Substitutions in a nanobody designed against E_1r26

Target, E_1r26: MARPSNVKPSPHVIKSLEELREATASNRISVIVFTHPDSKRSKEIKEKLKKLAEEFPDVDIYLVDTSTNPEAREWYNITSVPTFVIEKGGEPLGEVKGPDIDKLRETLDELLARLEHHHHHH

Starting nanobody (VHH): EVQLVESGGGLVQAGGSLRLSCAASGFTFSYYYLTWYRQAPGKEREWVAAINRKDRPVYADSVKGRFTISRDNSKNTVYLQMNSLKPEDTAVYYCNVGEYTGSGGAETYWGQGTQVTVSS

Predicted structure:
């Protein structure tokens, strides 16, 4: 077994801006999902995010509740939910506003292909 | 054209202090978040500290309480005040600025780096 059972399933719930910045500093692609408990669109994407996490095992998905994390919301200038922010090593890679999981999937496919292209063709 | 230039690195004894600067030209700092990264030989680049458009800082656990990030928008410059330096802080320090684009992507710019060496 390559990894012990202490690997947490995706999506991961984030409780502070500091925790978020530490989590997204990894060498993996991170998708930060900004949500709100009063947002039906945010709730409706939850099962789709579980499926997305299975589809992209090399990607970590983090959930940030903007009602309890106003500092993270403000740090990223989040004006609507859901919003998806994509980073690697803390570096911005992309952003998708709204509950458009298909656009998120397309963006991830493009980013992963670009990273594989550089890796294999350099 | 967009340029970032780091400065202020050098050799310092453990427990000492250095102040790094990241001076920007070709864009307006107030629209970007800015991040200091560091990379030691043979290691992956890691983030150290960041500051957003509203001057809110965030720090990696390894530097919290010792390092302070600040920004002077009138000079288009970000600073990293590094106190109580340890040999483990030895690295090339880079600044990065970034913003998400309206097309679903992002634009980022990197400086060339400044060496910090902390001797015991």
């Amino acid at each position: 077994m390559a990894r012990p059972s202490n690997v947490k399933p995706s999506p991961h719930v984030i409780k502070s801006l500091e925790e978020l910045r530490e989590a997204t500093a990894s060498n993996r692609i991170s998708v930060i999902v900004f949500t709100h408990p009063d947002s039906k669109r945010s709730k409706e994407i939850k099962e789709k995010l579980k499926k997305l996490a299975e589809e992209f095992p090399d990607v970590d998905i983090y959930l940030v509740d903007t009602s309890t994390n106003p500092e993270a919301r403000e740090w990223y200038n989040i004006t609507s939910v859901p919003t998806f922010v994509i980073e690697k090593g803390g570096e911005p890679l992309g952003e998708v506003k709204g509950p458009d999981i298909d656009k998120l999937r397309e963006t991830l496919d493009e980013l992963l292909a670009r990273l594989e292209h550089h890796h294999h063709h350099h | 054209e967009v340029q970032l230039v780091e400065s202020g690195g050098g050799l310092v004894q453990a427990g000492g202090s250095l102040r790094l600067s990241c001076a920007a030209s070709g864009f307006t700092f107030s629209y970007y978040y800015l991040t200091w990264y560091r990379q030691a030989p043979g290691k992956e680049r890691e983030w150290v500290a960041a500051i957003n458009r509203k001057d809110r800082p965030v720090y990696a656990d390894s530097v919290k309480g010792r390092f302070t990030i600040s920004r002077d928008n009138s000079k288009n410059t970000v600073y990293l005040q590094m106190n109580s330096l340890k040999p483990e802080d030895t690295a090339v320090y880079y600044c990065n600025v970034g913003e998400y684009t309206g097309s679903g992507g992002a634009e980022t710019y990197w400086g060339q780096g400044t060496q910090v060496t902390v001797s015991s």

The site on the target had a helical side, including L17, R21 and W75, and a stretch of strand with V85, P92 and L93 among the acidic E87, E91 and E95. The starting nanobody faced the helices mainly with CDR1 and CDR2, and the strands with CDR3. Numbering runs sequentially along each chain and follows no antibody scheme. All structures and outcomes here were computed predictions, and none was measured.

Trial 1. Y33→S in CDR1 and A50→M in CDR2 replaced two residues that lay against target W75. The variant ranked far lower than the starting design and could not be placed reliably on the target. Removing an aromatic neighbour of W75 or crowding it with methionine could each have been responsible.

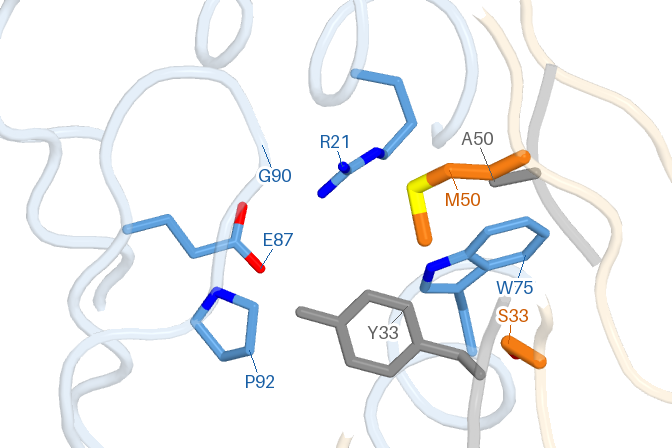
Y33→S and A50→M near target R21, W75 and E87, with old side chains gray, new ones orange and target residues blue. Each close-up shows one of several predicted models, with close polar atoms joined by dashes; some don't hold up in repeat predictions, and the text doesn't count them.

Trial 2. R56→L removed a CDR2 arginine that bridged to target E71 and contacted W75, while T108→P removed a CDR3 threonine that hydrogen-bonded to target E91 and touched P92. Predicted affinity fell. In a shifted pose, the leucine lay against target E74 and W75, and the proline only rested on E91. The lost polar contacts or proline's rigid backbone may have cost the design.

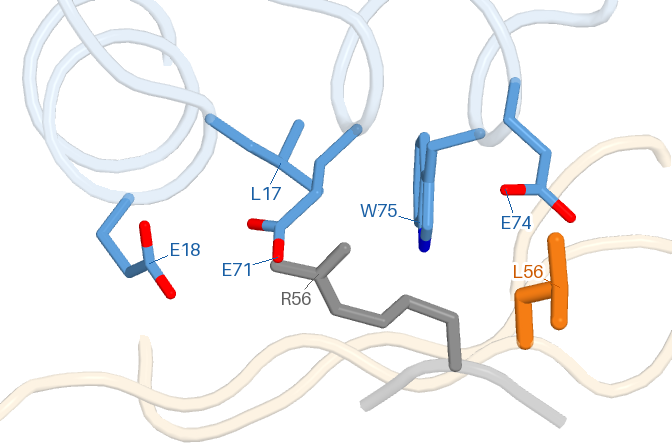
R56→L beside target E71, E74 and W75.

Trial 3. G104→A added a methyl group in CDR3, where the glycine's backbone had bonded to that of target E95. This outperformed the starting design in silico and was carried forward. The alanine reached target E110 and L111, with a backbone hydrogen bond to R114, while binder G102, S103 and G105 paired with the target strand at E95 and L93. The benefit probably came from this rearranged loop as well as the methyl itself.

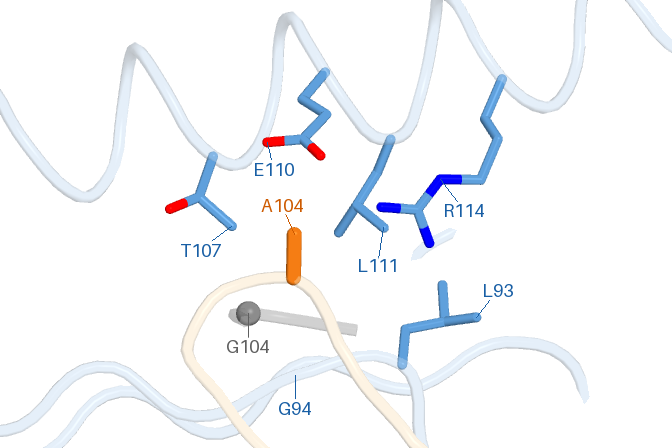
G104→A near target E110, L111 and R114, with the old binder laid onto the new pose.

Trial 4. Y100→S and G105→N both changed CDR3. The tyrosine had covered target V85, P92, G94 and E95 and hydrogen-bonded to E87, and the glycine had paired with the backbone of target L93. The result was a large predicted loss, with no dependable model of the complex. Serine could hardly cover the same surface as a ring, though the asparagine may also have contributed.

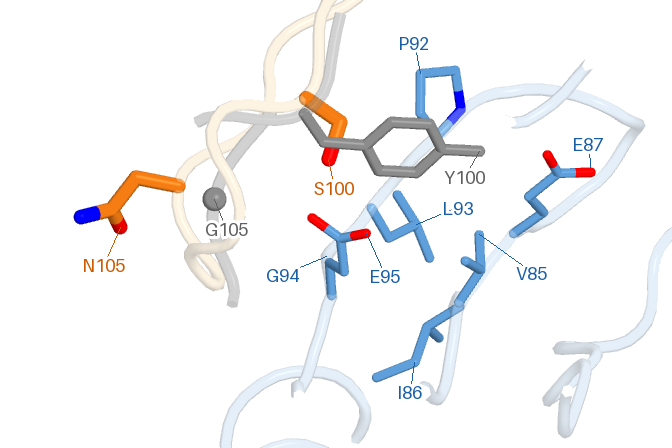
Y100→S and G105→N with target V85, E87 and P92 to E95.

Trial 5. A104→V enlarged the CDR3 alanine that touched target E110 and L111 and bonded to R114. It ranked far below the best design so far. Valine contacted those residues and target T107, but the backbone hydrogen bond disappeared, as did the distant contacts of binder V58 with target L17 and binder K64 with target E18. A branched side chain was apparently too bulky to fit without disturbing the rest of the interface.

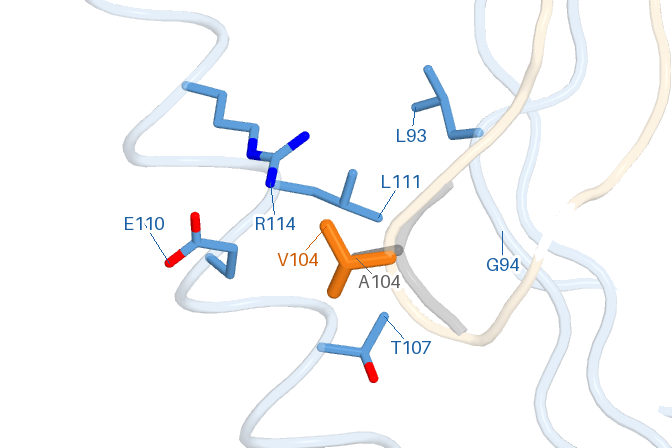
A104→V among target T107, E110, L111 and R114.

Trial 6. Y33→R replaced the CDR1 ring on target W75, and V58→L lengthened a CDR2 side chain touching target L17, E18, R21 and W75. Predicted affinity rose, and both were kept. Arginine still lay against W75 but added a salt bridge to target E87 and a hydrogen bond to the G90 backbone, while leucine kept the valine's contacts except E18. The new polar contacts plausibly outweighed having target R21's positive charge nearby and binder A104 leaving target E110 and L111. Neither substitution was tested alone, however.

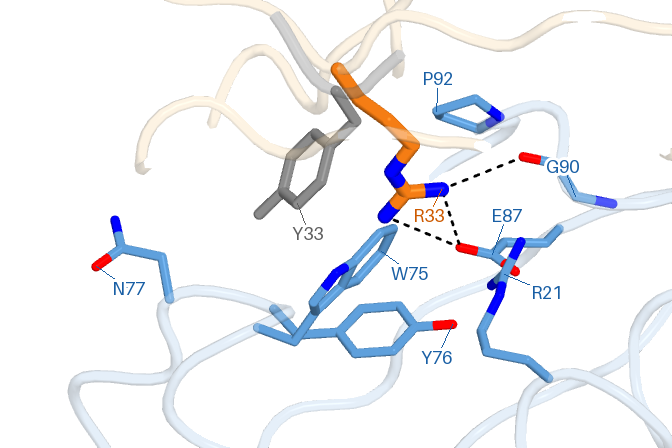
Y33→R with target R21, W75, E87 and G90.

Trial 7. S103→G trimmed a CDR3 residue that now had no lasting contact with the target. The ranking was essentially unchanged, so serine stayed. Glycine paired with the backbone of target E95, and binder A104 returned to target E110 and L111. Greater loop flexibility may have offset those added contacts.

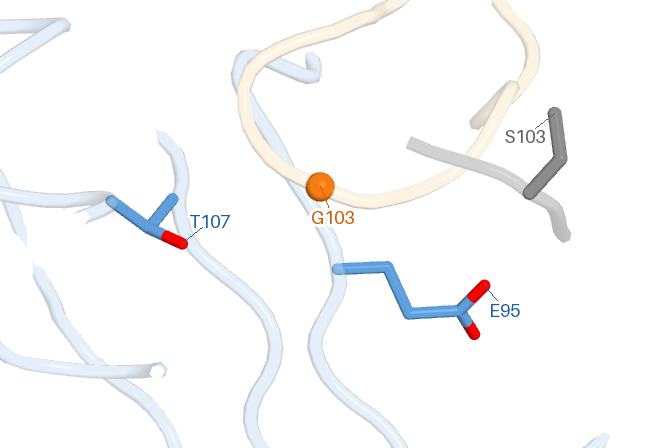
S103→G near target E95 and T107, with the old binder laid onto the new pose.

Trial 8. R53→Q changed a CDR2 residue that only grazed target N77, and A106→I enlarged a CDR3 residue resting on target P92 and L93. The pair underperformed in silico. Glutamine stayed marginal, while isoleucine added contact with target G94 and a backbone bond to L93. However, binder Y100 lost its hold on target V85 and E87, suggesting that the extra bulk displaced a more useful neighbour.

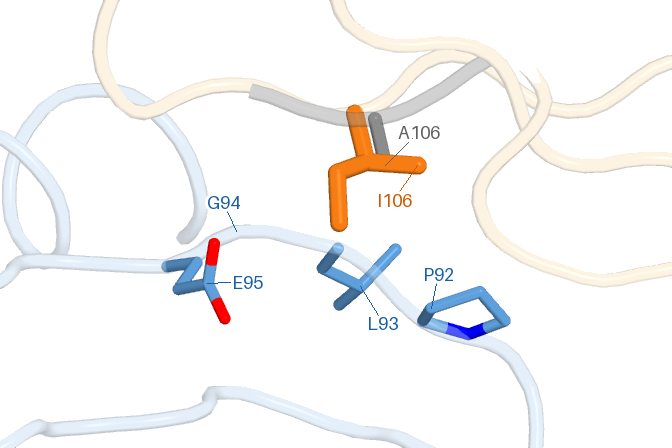
A106→I against target P92, L93 and G94.

Trial 9. G105→V put a side chain on a CDR3 glycine that lightly brushed target L93, G94 and E95. Predicted affinity held about level, and the substitution was not kept. Valine reached target E110 and L111, and binder A106 gained a backbone bond to target L93. There seemed to be room here, but little reward for filling it.

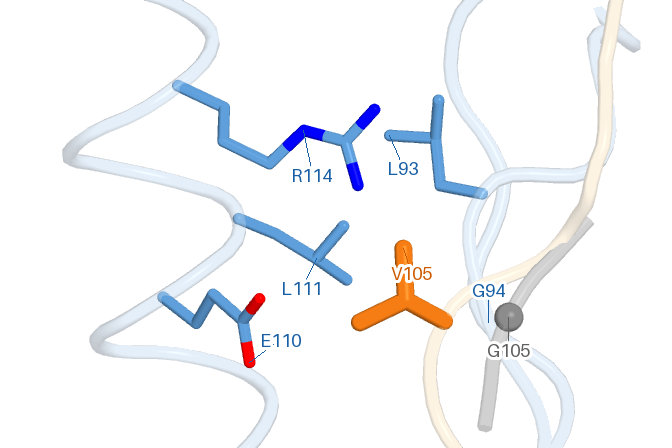
G105→V near target L93, E110 and L111.

Trial 10. G105→R and T108→K put positive charges in CDR3, replacing that same glycine and the threonine bonded to target E91. Together they were predicted to impair binding severely. Lysine formed a salt bridge with E91, and the arginine's backbone paired with target L93. But binder W110 lost its hydrogen bond to target E91, and binder R33 its bond to target G90. Complementary charge apparently could not make up for disturbing these existing bonds.

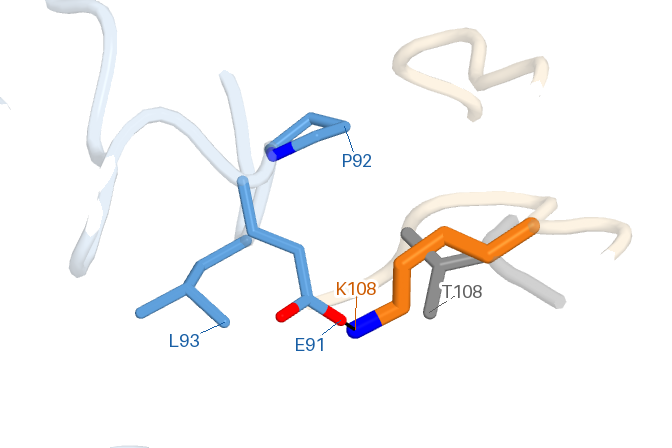
T108→K beside target E91 and P92.

Trial 11. E99→K reversed a CDR3 charge at the fringe of target P92, and T101→G removed a side chain with no stable target contact. The variant ranked higher and became the best design so far. Both new residues hardly met the target, but binder Y100, between them, now reached target Y76, and binder G105 paired with the backbone of target E95. Glycine may have let the loop settle, and lysine may have suited the acidic surroundings better than glutamate, but their shares could not be separated.

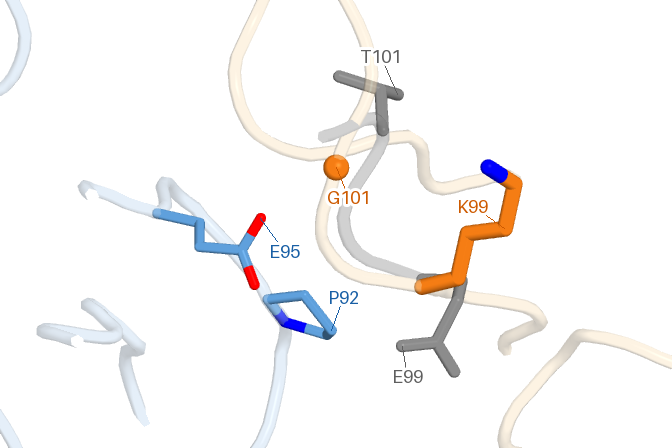
E99→K and T101→G near target P92 and E95.

Trial 12. Y100→H exchanged the CDR3 ring that lay across target Y76, V85, P92, G94 and E95 and bonded to E87, while S103→G again trimmed the noncontacting serine. There was no clear predicted gain or loss, and neither was adopted. Histidine kept the strand contacts and the E87 hydrogen bond, though not Y76, and glycine paired with target E95. Since S103→G had been neutral alone, a smaller polar ring seemed an adequate stand-in for tyrosine.

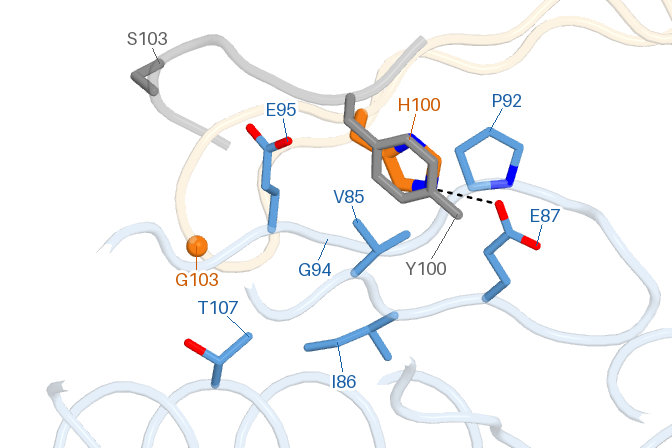
Y100→H and S103→G with target V85, E87, P92 and E95.

Trial 13. R56→L removed a CDR2 salt bridge, by now to target E74, and G102→D added an acid at a CDR3 position with no regular partner. The design ranked about level with the best design so far, which stayed in place. Leucine lay on target E74 and made a backbone bond to W75, while aspartate formed a salt bridge with target K103. Either the arginine was dispensable or the new contacts compensated for it.

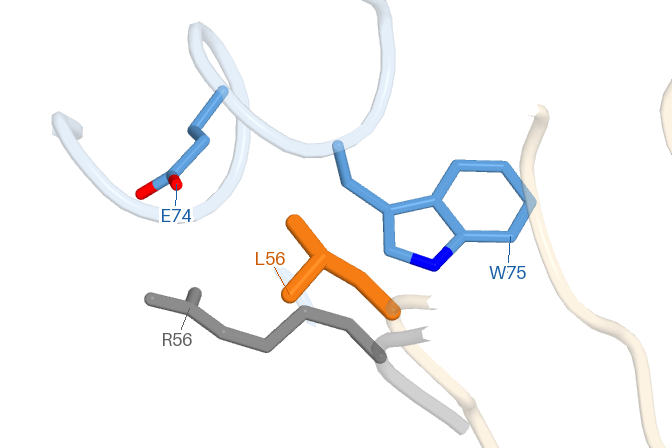
R56→L beside target E74 and W75.

Trial 14. R53→K altered the CDR2 residue resting on target N77, and Y100→N replaced the CDR3 ring spanning target Y76 and the strands. Predicted affinity fell sharply. Lysine maintained the N77 contact, but asparagine touched only target E95 and made no bond to E87. Taken with the serine and histidine variants, this suggested that position 100 needed a ring, although R53→K could not be cleared.

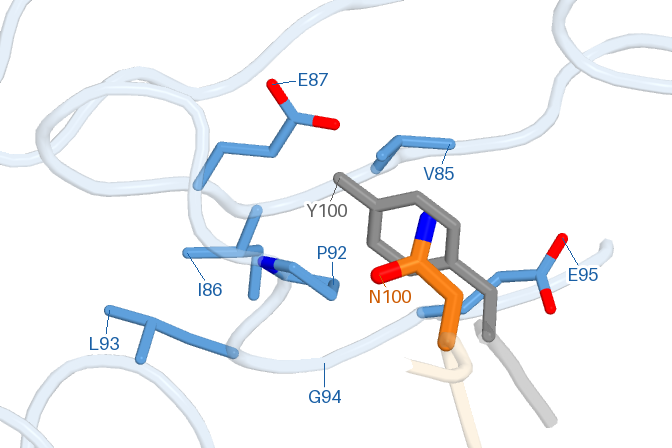
Y100→N with target V85, E87, P92 and E95.

Trial 15. R53→K, at the contact with target N77, was next combined with A106→N, at the CDR3 alanine on target P92 and L93. This variant ranked far lower. Lysine again held N77, but asparagine lost P92, and binder G105 lost its backbone bond to target E95. A larger, polar side chain probably fitted this nonpolar spot poorly, though the lysine, shared with the previous trial, may also have mattered.

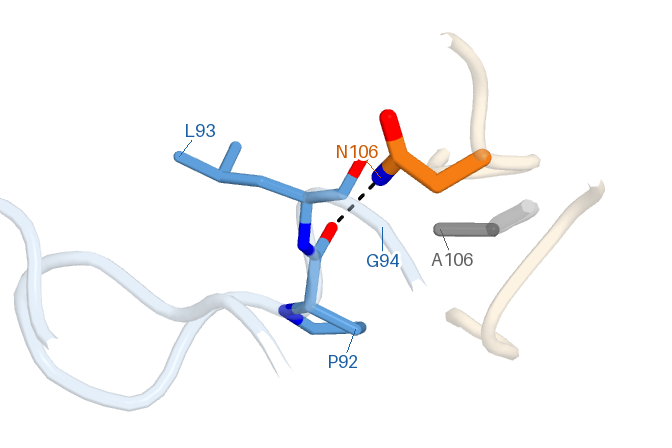
A106→N beside target P92, L93 and G94.

Trial 16. G101→K and T108→M replaced a CDR3 glycine at the edge of target E95 and the threonine on target E91 and P92. A large predicted loss followed. Lysine found no consistent partner, and methionine kept the packing without the E91 hydrogen bond. The contacts gained in trial 11 also vanished, so both the missing hydroxyl and an altered loop shape were plausible causes.

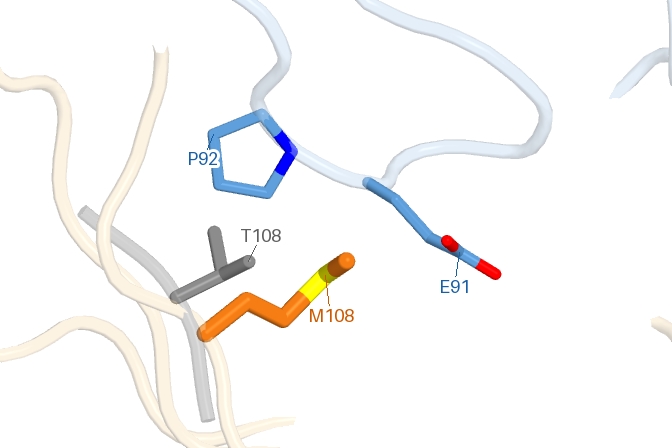
T108→M against target E91 and P92.

Trial 17. N96→Y placed a large ring at the base of CDR3, where asparagine had only skimmed target E91. The design underperformed greatly in silico, and no trustworthy bound arrangement emerged. There were thus no contacts to explain the result, though the ring may have crowded the interface or the loop's base.

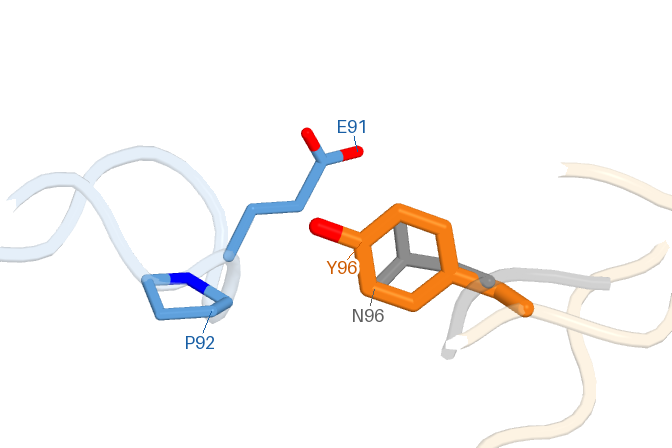
N96→Y near target E91 and P92.

Trial 18. S103→G was tried alone on the updated CDR3, where the serine still lacked a steady target partner. Predicted affinity was about the same, and serine was retained. Glycine gained a backbone bond to target E95 as binder G105 lost its own, and binder A104 again met target E110 and L111. The loop seemed to exchange one arrangement for an equivalent one.

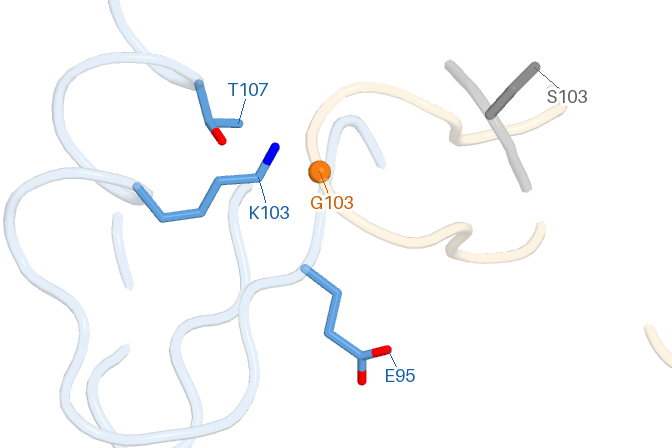
S103→G near target E95, K103 and T107, with the old binder laid onto the new pose.

The best design overall came from trial 11. It carried Y33→R, V58→L, E99→K, T101→G and G104→A, ranked far higher than the starting design and had a confidently predicted interface.

Final nanobody: EVQLVESGGGLVQAGGSLRLSCAASGFTFSYYRLTWYRQAPGKEREWVAAINRKDRPLYADSVKGRFTISRDNSKNTVYLQMNSLKPEDTAVYYCNVGKYGGSAGAETYWGQGTQVTVSS

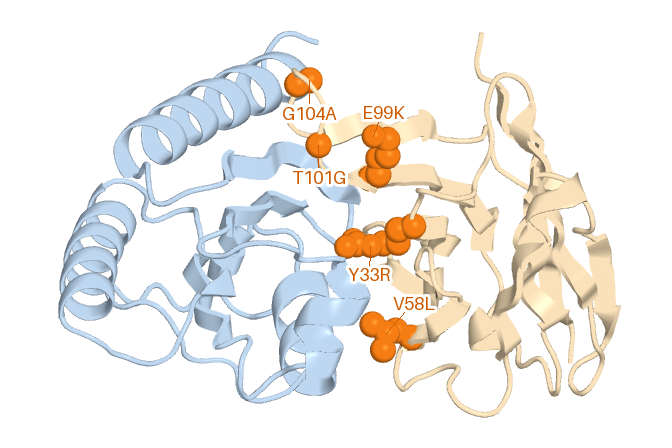
The final complex, with the target pale blue, the binder pale orange and side chains that differ from the start as orange spheres.

On the helical side, the predictions favored surrounding target W75 with binder R33, A50, N52 and L58, with the arginine also reaching target E87 and the leucine covering target L17 and R21. On the strands, they favored a hydrogen-bonding ring, tyrosine or histidine, at binder position 100, a small alanine at 106, and hydrogen bonds to target E91 from binder Y37, T108 and W110. Within CDR3, they preferred alanine at 104 to glycine or valine, and K99 with G101 to the original pair, while position 103 accepted serine or glycine.

The clearest things to avoid were valine at binder position 104 and tyrosine at 96, each a large predicted loss alone. Paired substitutions also argued, less directly, against removing the ring at 100, enlarging A106, or replacing R53 or T108. Above all, the predictions favored preserving the network around target W75, E87, E91 and P92 over adding contacts at its edges.